Q: The target is a protein-tyrosine-phosphatase from Actinoplanes rishiriensis.

Target sequence: MNDHRPFSILHVCVGNICRSVLAERLTRLEVQKRLGRQAHLVQVSSAGTRARPNAPMHPHTAAALRALGATTDQSAARRLTPALITAADVILTATVTERDDVLSMMPAALNRTFTLREFARLSVHLPPPESSPLFQPRAVVSTVLGLRWRLAAGAYDGDDIADPRRTRAALQVCAGVIADAVRCSMSALFTAGDALRLEDQPRA

Starting nanobody, numbered sequentially rather than by an antibody scheme: EVQLVESGGGLVQAGESLRLSCAASGSSSRLYAMGWYRQPPGKQREGVAAIFIGGKLFYAESVKGRFAISKANAKNTVYLQMNSLRPEDTAVYYCKVERKSTDYWGQGTQVTVSS

A: All structures and effects here are computed, with each outcome drawn from a comparison of predicted interfaces rather than from measurement.

Q: What does G35K, in the nanobody's CDR1, do?

A: The predicted effect is strongly negative. In the starting design, G35 only grazes the target's W149, and with lysine there the complex has no reliable predicted arrangement. Glycine has no side chain, so a long, charged one may take up room that the tryptophan needs. The starting design remains the baseline.

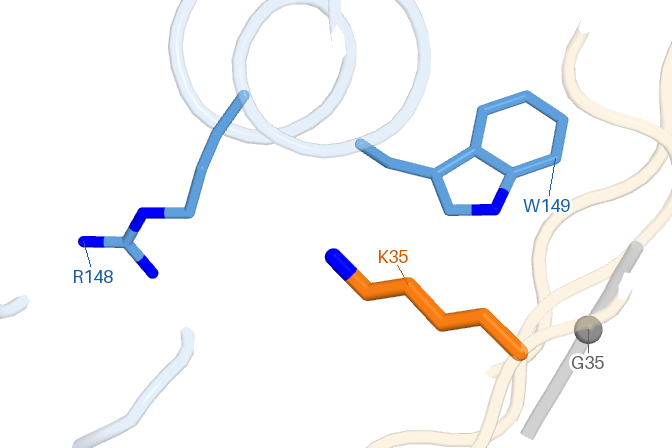
G35K beside target residues R148 and W149, with the old residue in gray, the new one in orange and the target's residues in blue. The close-ups each come from a single predicted structure, whose polar contacts are dashed; a bond that most other predictions lack is treated as absent in the text.

Q: How does I53K in CDR2 fare?

A: The modelled interface deteriorates sharply. The binder's I53 rests against the target's P107 and L110, while its backbone hydrogen-bonds to N111. The mutant cannot be placed with confidence. Lysine could offer the same backbone bond, so the likelier problem is a flexible, charged side chain on a nonpolar patch.

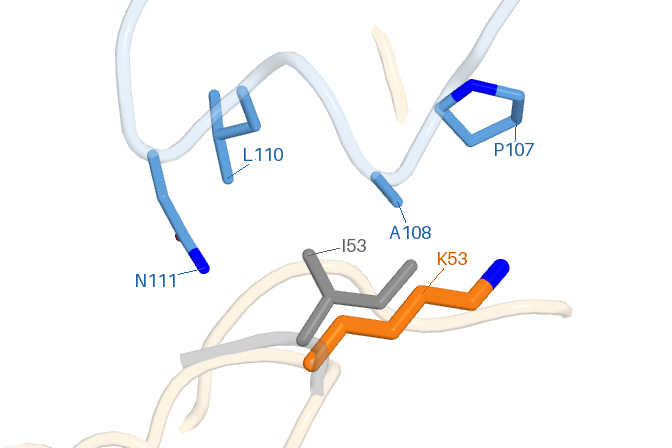
I53K, overlaid on the earlier design's pose, with target residues P107, A108, L110 and N111.

Q: And F58W, also in CDR2?

A: The modelled interface improves greatly. Phenylalanine lies against G146, W149 and R150 on a target helix, and tryptophan keeps the same partners. Its broader ring system may cover them more fully, since glycine leaves the helix surface open and arginine pairs well with an aromatic face. F58W enters the baseline.

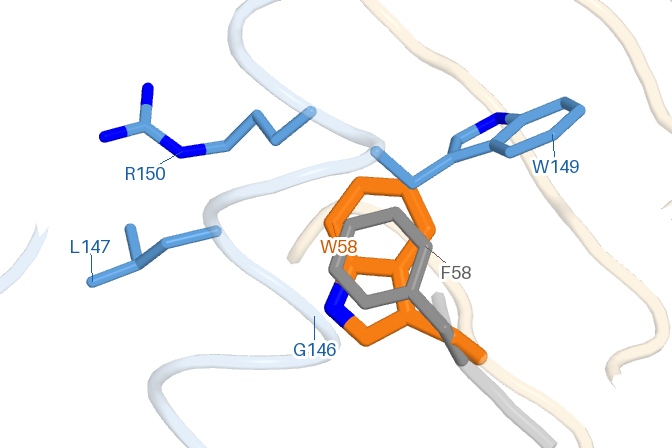
F58W with target residues G146, L147, W149 and R150.

Q: What happens with E98L in CDR3?

A: It has a large negative predicted effect. The binder's E98 packs against the target's W149, and the leucine mutant has no dependable pose. Leucine might seem a natural neighbour for tryptophan, but it branches earlier than glutamate and lacks the charged tip. Either difference could matter, and the contacts do not say which.

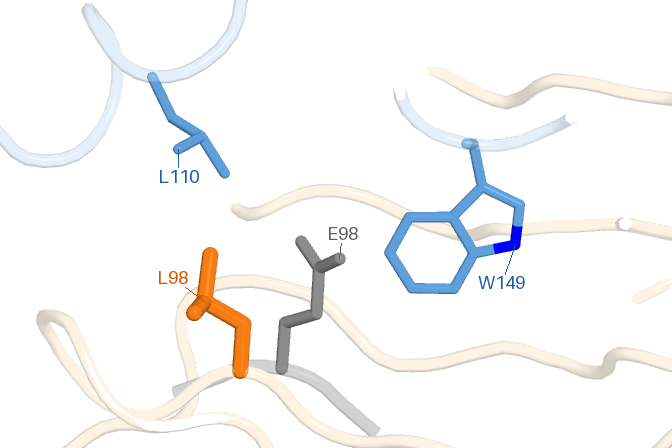
E98L with target residues L110 and W149.

Q: What about an aromatic replacement in CDR1, G35Y?

A: The modelled interface deteriorates severely. Glycine's faint contact with the target's W149 gives way to a complex whose arrangement is uncertain. Aromatic rings can stack on tryptophan, but only where there is space, and tyrosine probably finds too little. Glycine stays.

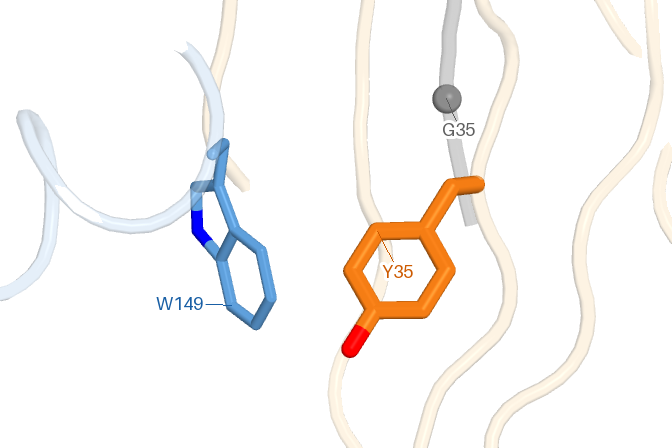
G35Y with the target's W149.

Q: Staying in CDR1, what does Y32R do?

A: The predicted effect is negative, and by a wide margin. In the baseline, the binder's Y32 sits on the target's L103 and L110, whereas the arginine mutant yields no trustworthy pose. A flat ring plausibly suits these leucines better than a long, mobile side chain whose charge needs water or a polar partner.

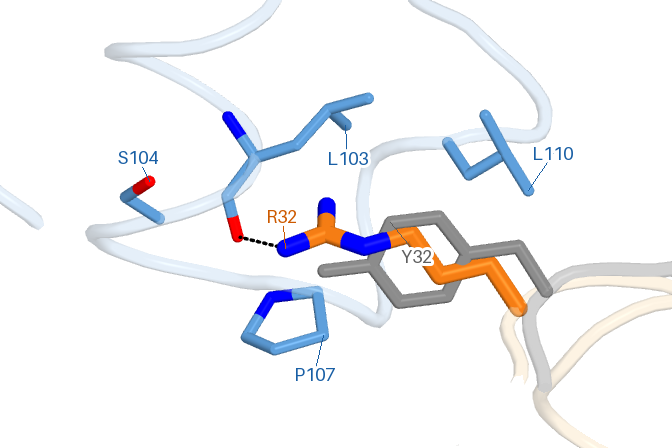
Y32R with target residues L103, S104, P107 and L110.

Q: How does I53R compare with the baseline?

A: The modelled interface deteriorates heavily. Isoleucine packs on the target's P107 and L110 and makes its backbone bond to N111, but with arginine no convincing complex emerges. Together with the lysine mutant, this suggests that the site is poorly suited to long, positively charged side chains.

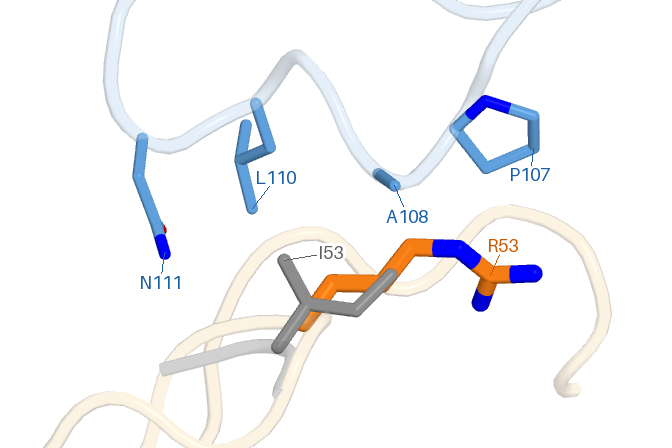
I53R with target residues P107, A108, L110 and N111.

Q: What is the effect of F52V in CDR2?

A: It is predicted to be strongly negative. The binder's F52 lies against both L145 and W149, a helical turn apart on the target, and the valine mutant has no well-defined placement. Valine is still hydrophobic, but it probably lacks the reach and flat surface to cover that pair.

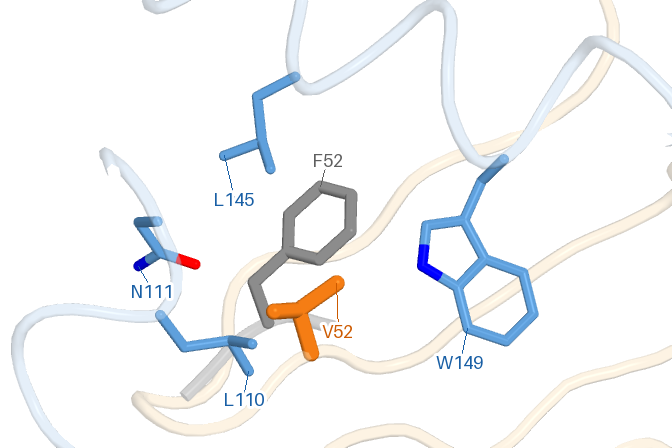
F52V with target residues L110, N111, L145 and W149.

Q: Asparagine is smaller than lysine or tyrosine. What does G35N give?

A: The modelled interface deteriorates sharply here too. Where glycine just brushes the target's W149, asparagine leaves the pose unresolved. Even a modest side chain seems to be too much, either because it crowds the tryptophan or because it disturbs the nanobody's own packing.

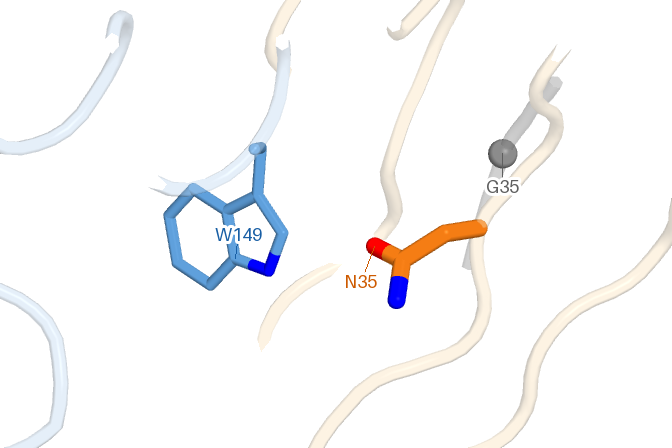
G35N with the target's W149.

Q: And leucine in CDR2, with F52L?

A: The predicted effect is large and negative. The phenylalanine ring covers the target's L145 and W149, and no reliable complex is predicted once leucine takes its place. Leucine reaches further than valine and is comparably nonpolar, so the position appears to depend on the ring's size or shape as well as on hydrophobicity.

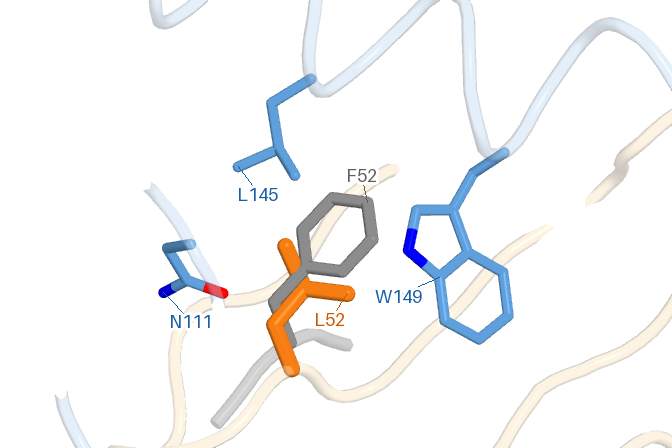
F52L with target residues N111, L145 and W149.

Q: What does Y32H do in CDR1?

A: The modelled interface improves. Tyrosine touches the target's L103 and L110, while histidine keeps L110 and meets P107 in place of L103. In CDR3, the binder's K100 gains packing against the target's S104, and S101 gains a backbone hydrogen bond to D100. Unlike arginine, histidine preserves an aromatic ring, and its smaller size may let the neighbouring loops settle closer. The baseline now carries Y32H/F58W.

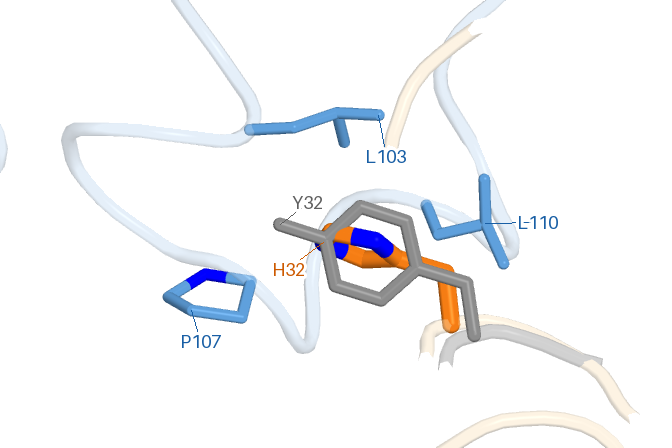
Y32H with target residues L103, P107 and L110.

Q: How does E98L behave on this updated baseline?

A: Its predicted effect is again strongly negative. Glutamate packs against the target's W149, but leucine makes no consistent contact with the target, and the binder's K100 loses its packing on S104. That second loss hints that E98 helps hold CDR3 in position. Glutamate is retained.

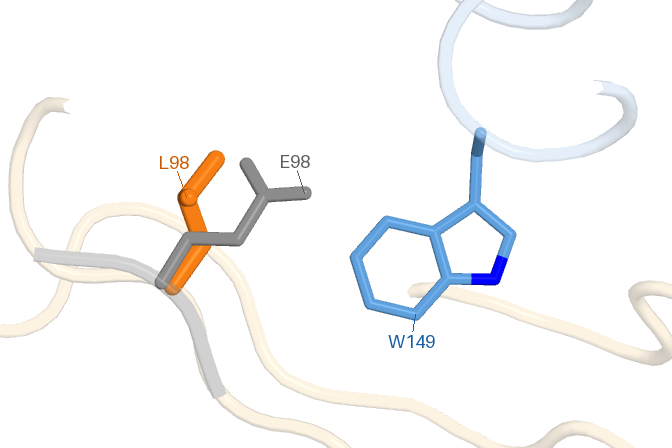
E98L with the target's W149.

Q: What about a different ring in CDR2, W58Y?

A: The modelled interface deteriorates. Tyrosine touches the target's G146, W149 and R150 just as tryptophan does, and the binder's framework residue W36 even gains a backbone hydrogen bond to W149. The contacts alone therefore do not explain the decline. Since tryptophan also outdoes phenylalanine, its greater area is a reasonable explanation, and it stays in the baseline.

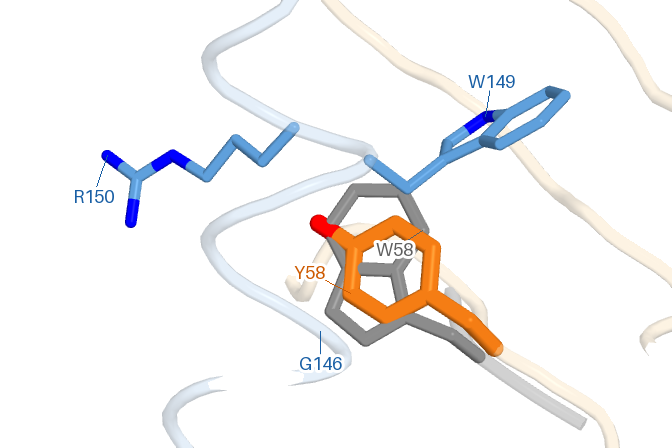
W58Y with target residues G146, W149 and R150.

Q: How does S101Y in CDR3 turn out?

A: The predicted effect is very negative. The binder's S101 hydrogen-bonds to the target's R99 and D100, and its backbone also bonds to D100. With tyrosine, the pose becomes uncertain. Both residues carry a hydroxyl, but tyrosine holds it much further out on a bulky ring, which probably cannot reproduce these close polar contacts.

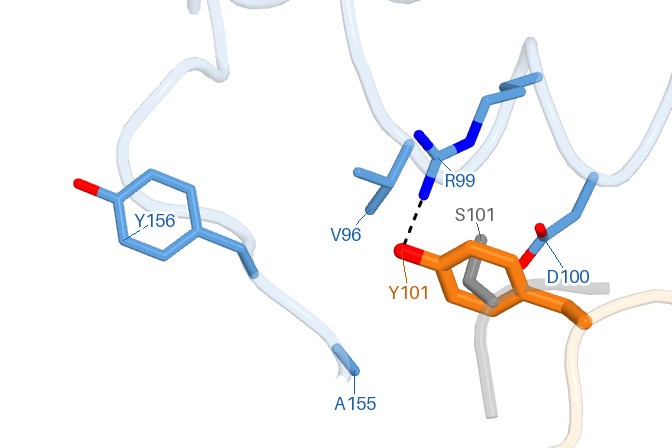
S101Y with target residues V96, R99, D100, A155 and Y156.

Q: What does R30I in CDR1 bring?

A: The predicted effect is positive. Arginine packs against the target's P107, and so does isoleucine, so the gain involves no new partner. Proline presents a nonpolar ring, which a compact hydrophobic side chain may suit better than a flexible, charged one. R30I joins the baseline.

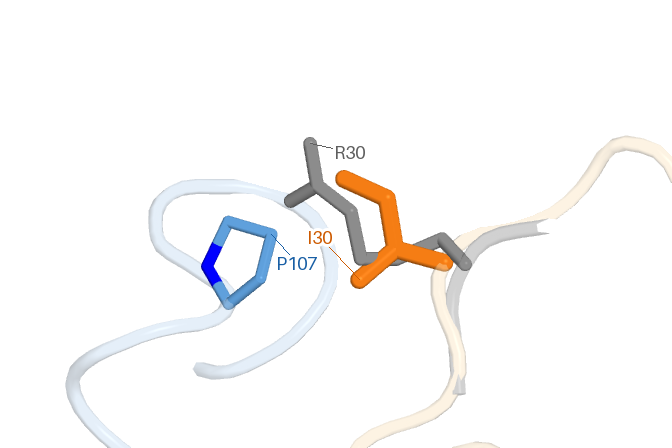
R30I with the target's P107.

Q: What happens with G35F on that baseline?

A: The modelled interface deteriorates drastically. Glycine is only just in contact with the target's W149, and the phenylalanine mutant cannot be positioned reliably. Charged, polar and aromatic replacements all have the same effect here, which points to lack of space as the shared cause.

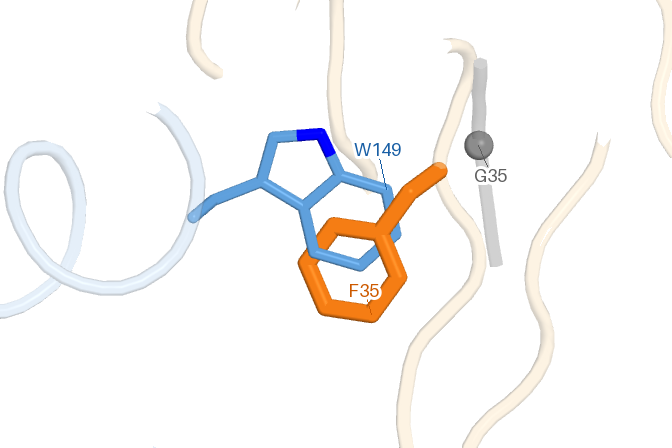
G35F, overlaid on the earlier design's pose, with the target's W149.

Q: And F52T in CDR2?

A: A strongly negative effect is predicted. Phenylalanine spans the target's L145 and W149, while the threonine mutant has no credible pose. Threonine is short like valine and adds a hydroxyl next to a nonpolar surface. As with valine and leucine, losing the ring seems the likeliest cause, and F52 is kept.

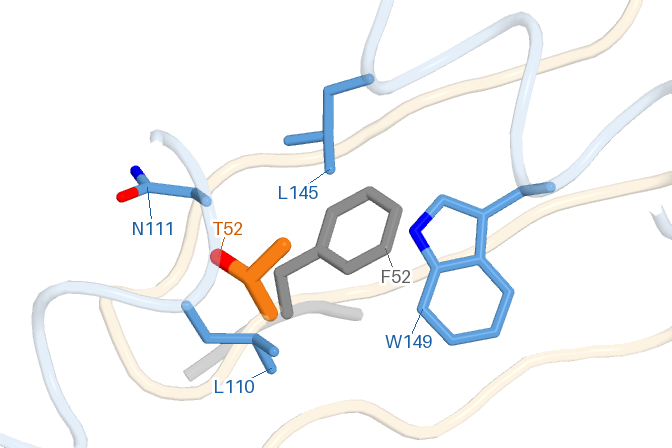
F52T with target residues L110, N111, L145 and W149.

Q: Which design comes out best overall?

A: The mutant carrying R30I/Y32H/F58W. Its modelled interface is greatly improved over the start and is predicted with confidence, although whether it really binds is unknown.

Its sequence: EVQLVESGGGLVQAGESLRLSCAASGSSSILHAMGWYRQPPGKQREGVAAIFIGGKLWYAESVKGRFAISKANAKNTVYLQMNSLRPEDTAVYYCKVERKSTDYWGQGTQVTVSS

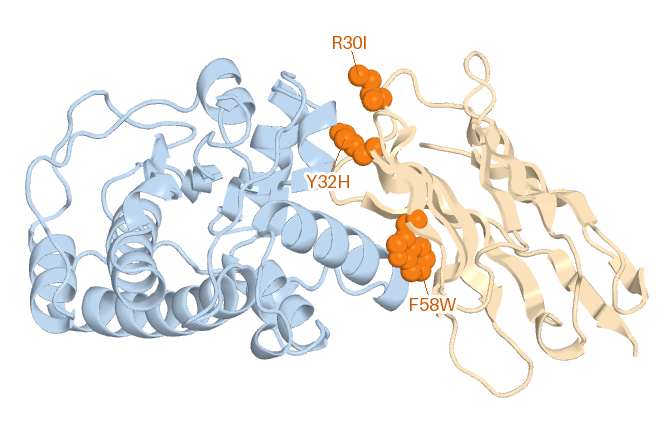
The whole final complex, with the target in pale blue, the binder in pale orange and the side chains that differ from the start as orange spheres.

Q: What does this target want from a binder?

A: The predictions favor a binder that surrounds the target's W149. The nanobody's A33, Y37, A50, F52, W58, K96 and E98 all pack against it. The framework adds hydrogen bonds, from Y37 to the backbone of W149, from the backbone of A49 to W149, and between the backbones of G47 and the target's R150. Around this centre, the favored residues are phenylalanine at binder position 52, the broad tryptophan at 58, glutamate at 98 and glycine at 35, where leaving space seems to matter most.

On the target's nonpolar patch of L103, P107 and L110, the predictions favor compact side chains: isoleucine at binder positions 30 and 53, and the small histidine ring at 32. Polar contacts complete the interface, with the binder's S101 bonding to the target's R99 and D100, K100 to S104, and K56 to S142. Of these, only serine is tested by a replacement.

The predictions argue against adding bulk at binder positions 35 or 101, removing the ring at 52, shrinking it at 58, putting leucine at 98, or placing long, positively charged side chains against the target's proline and leucine patch.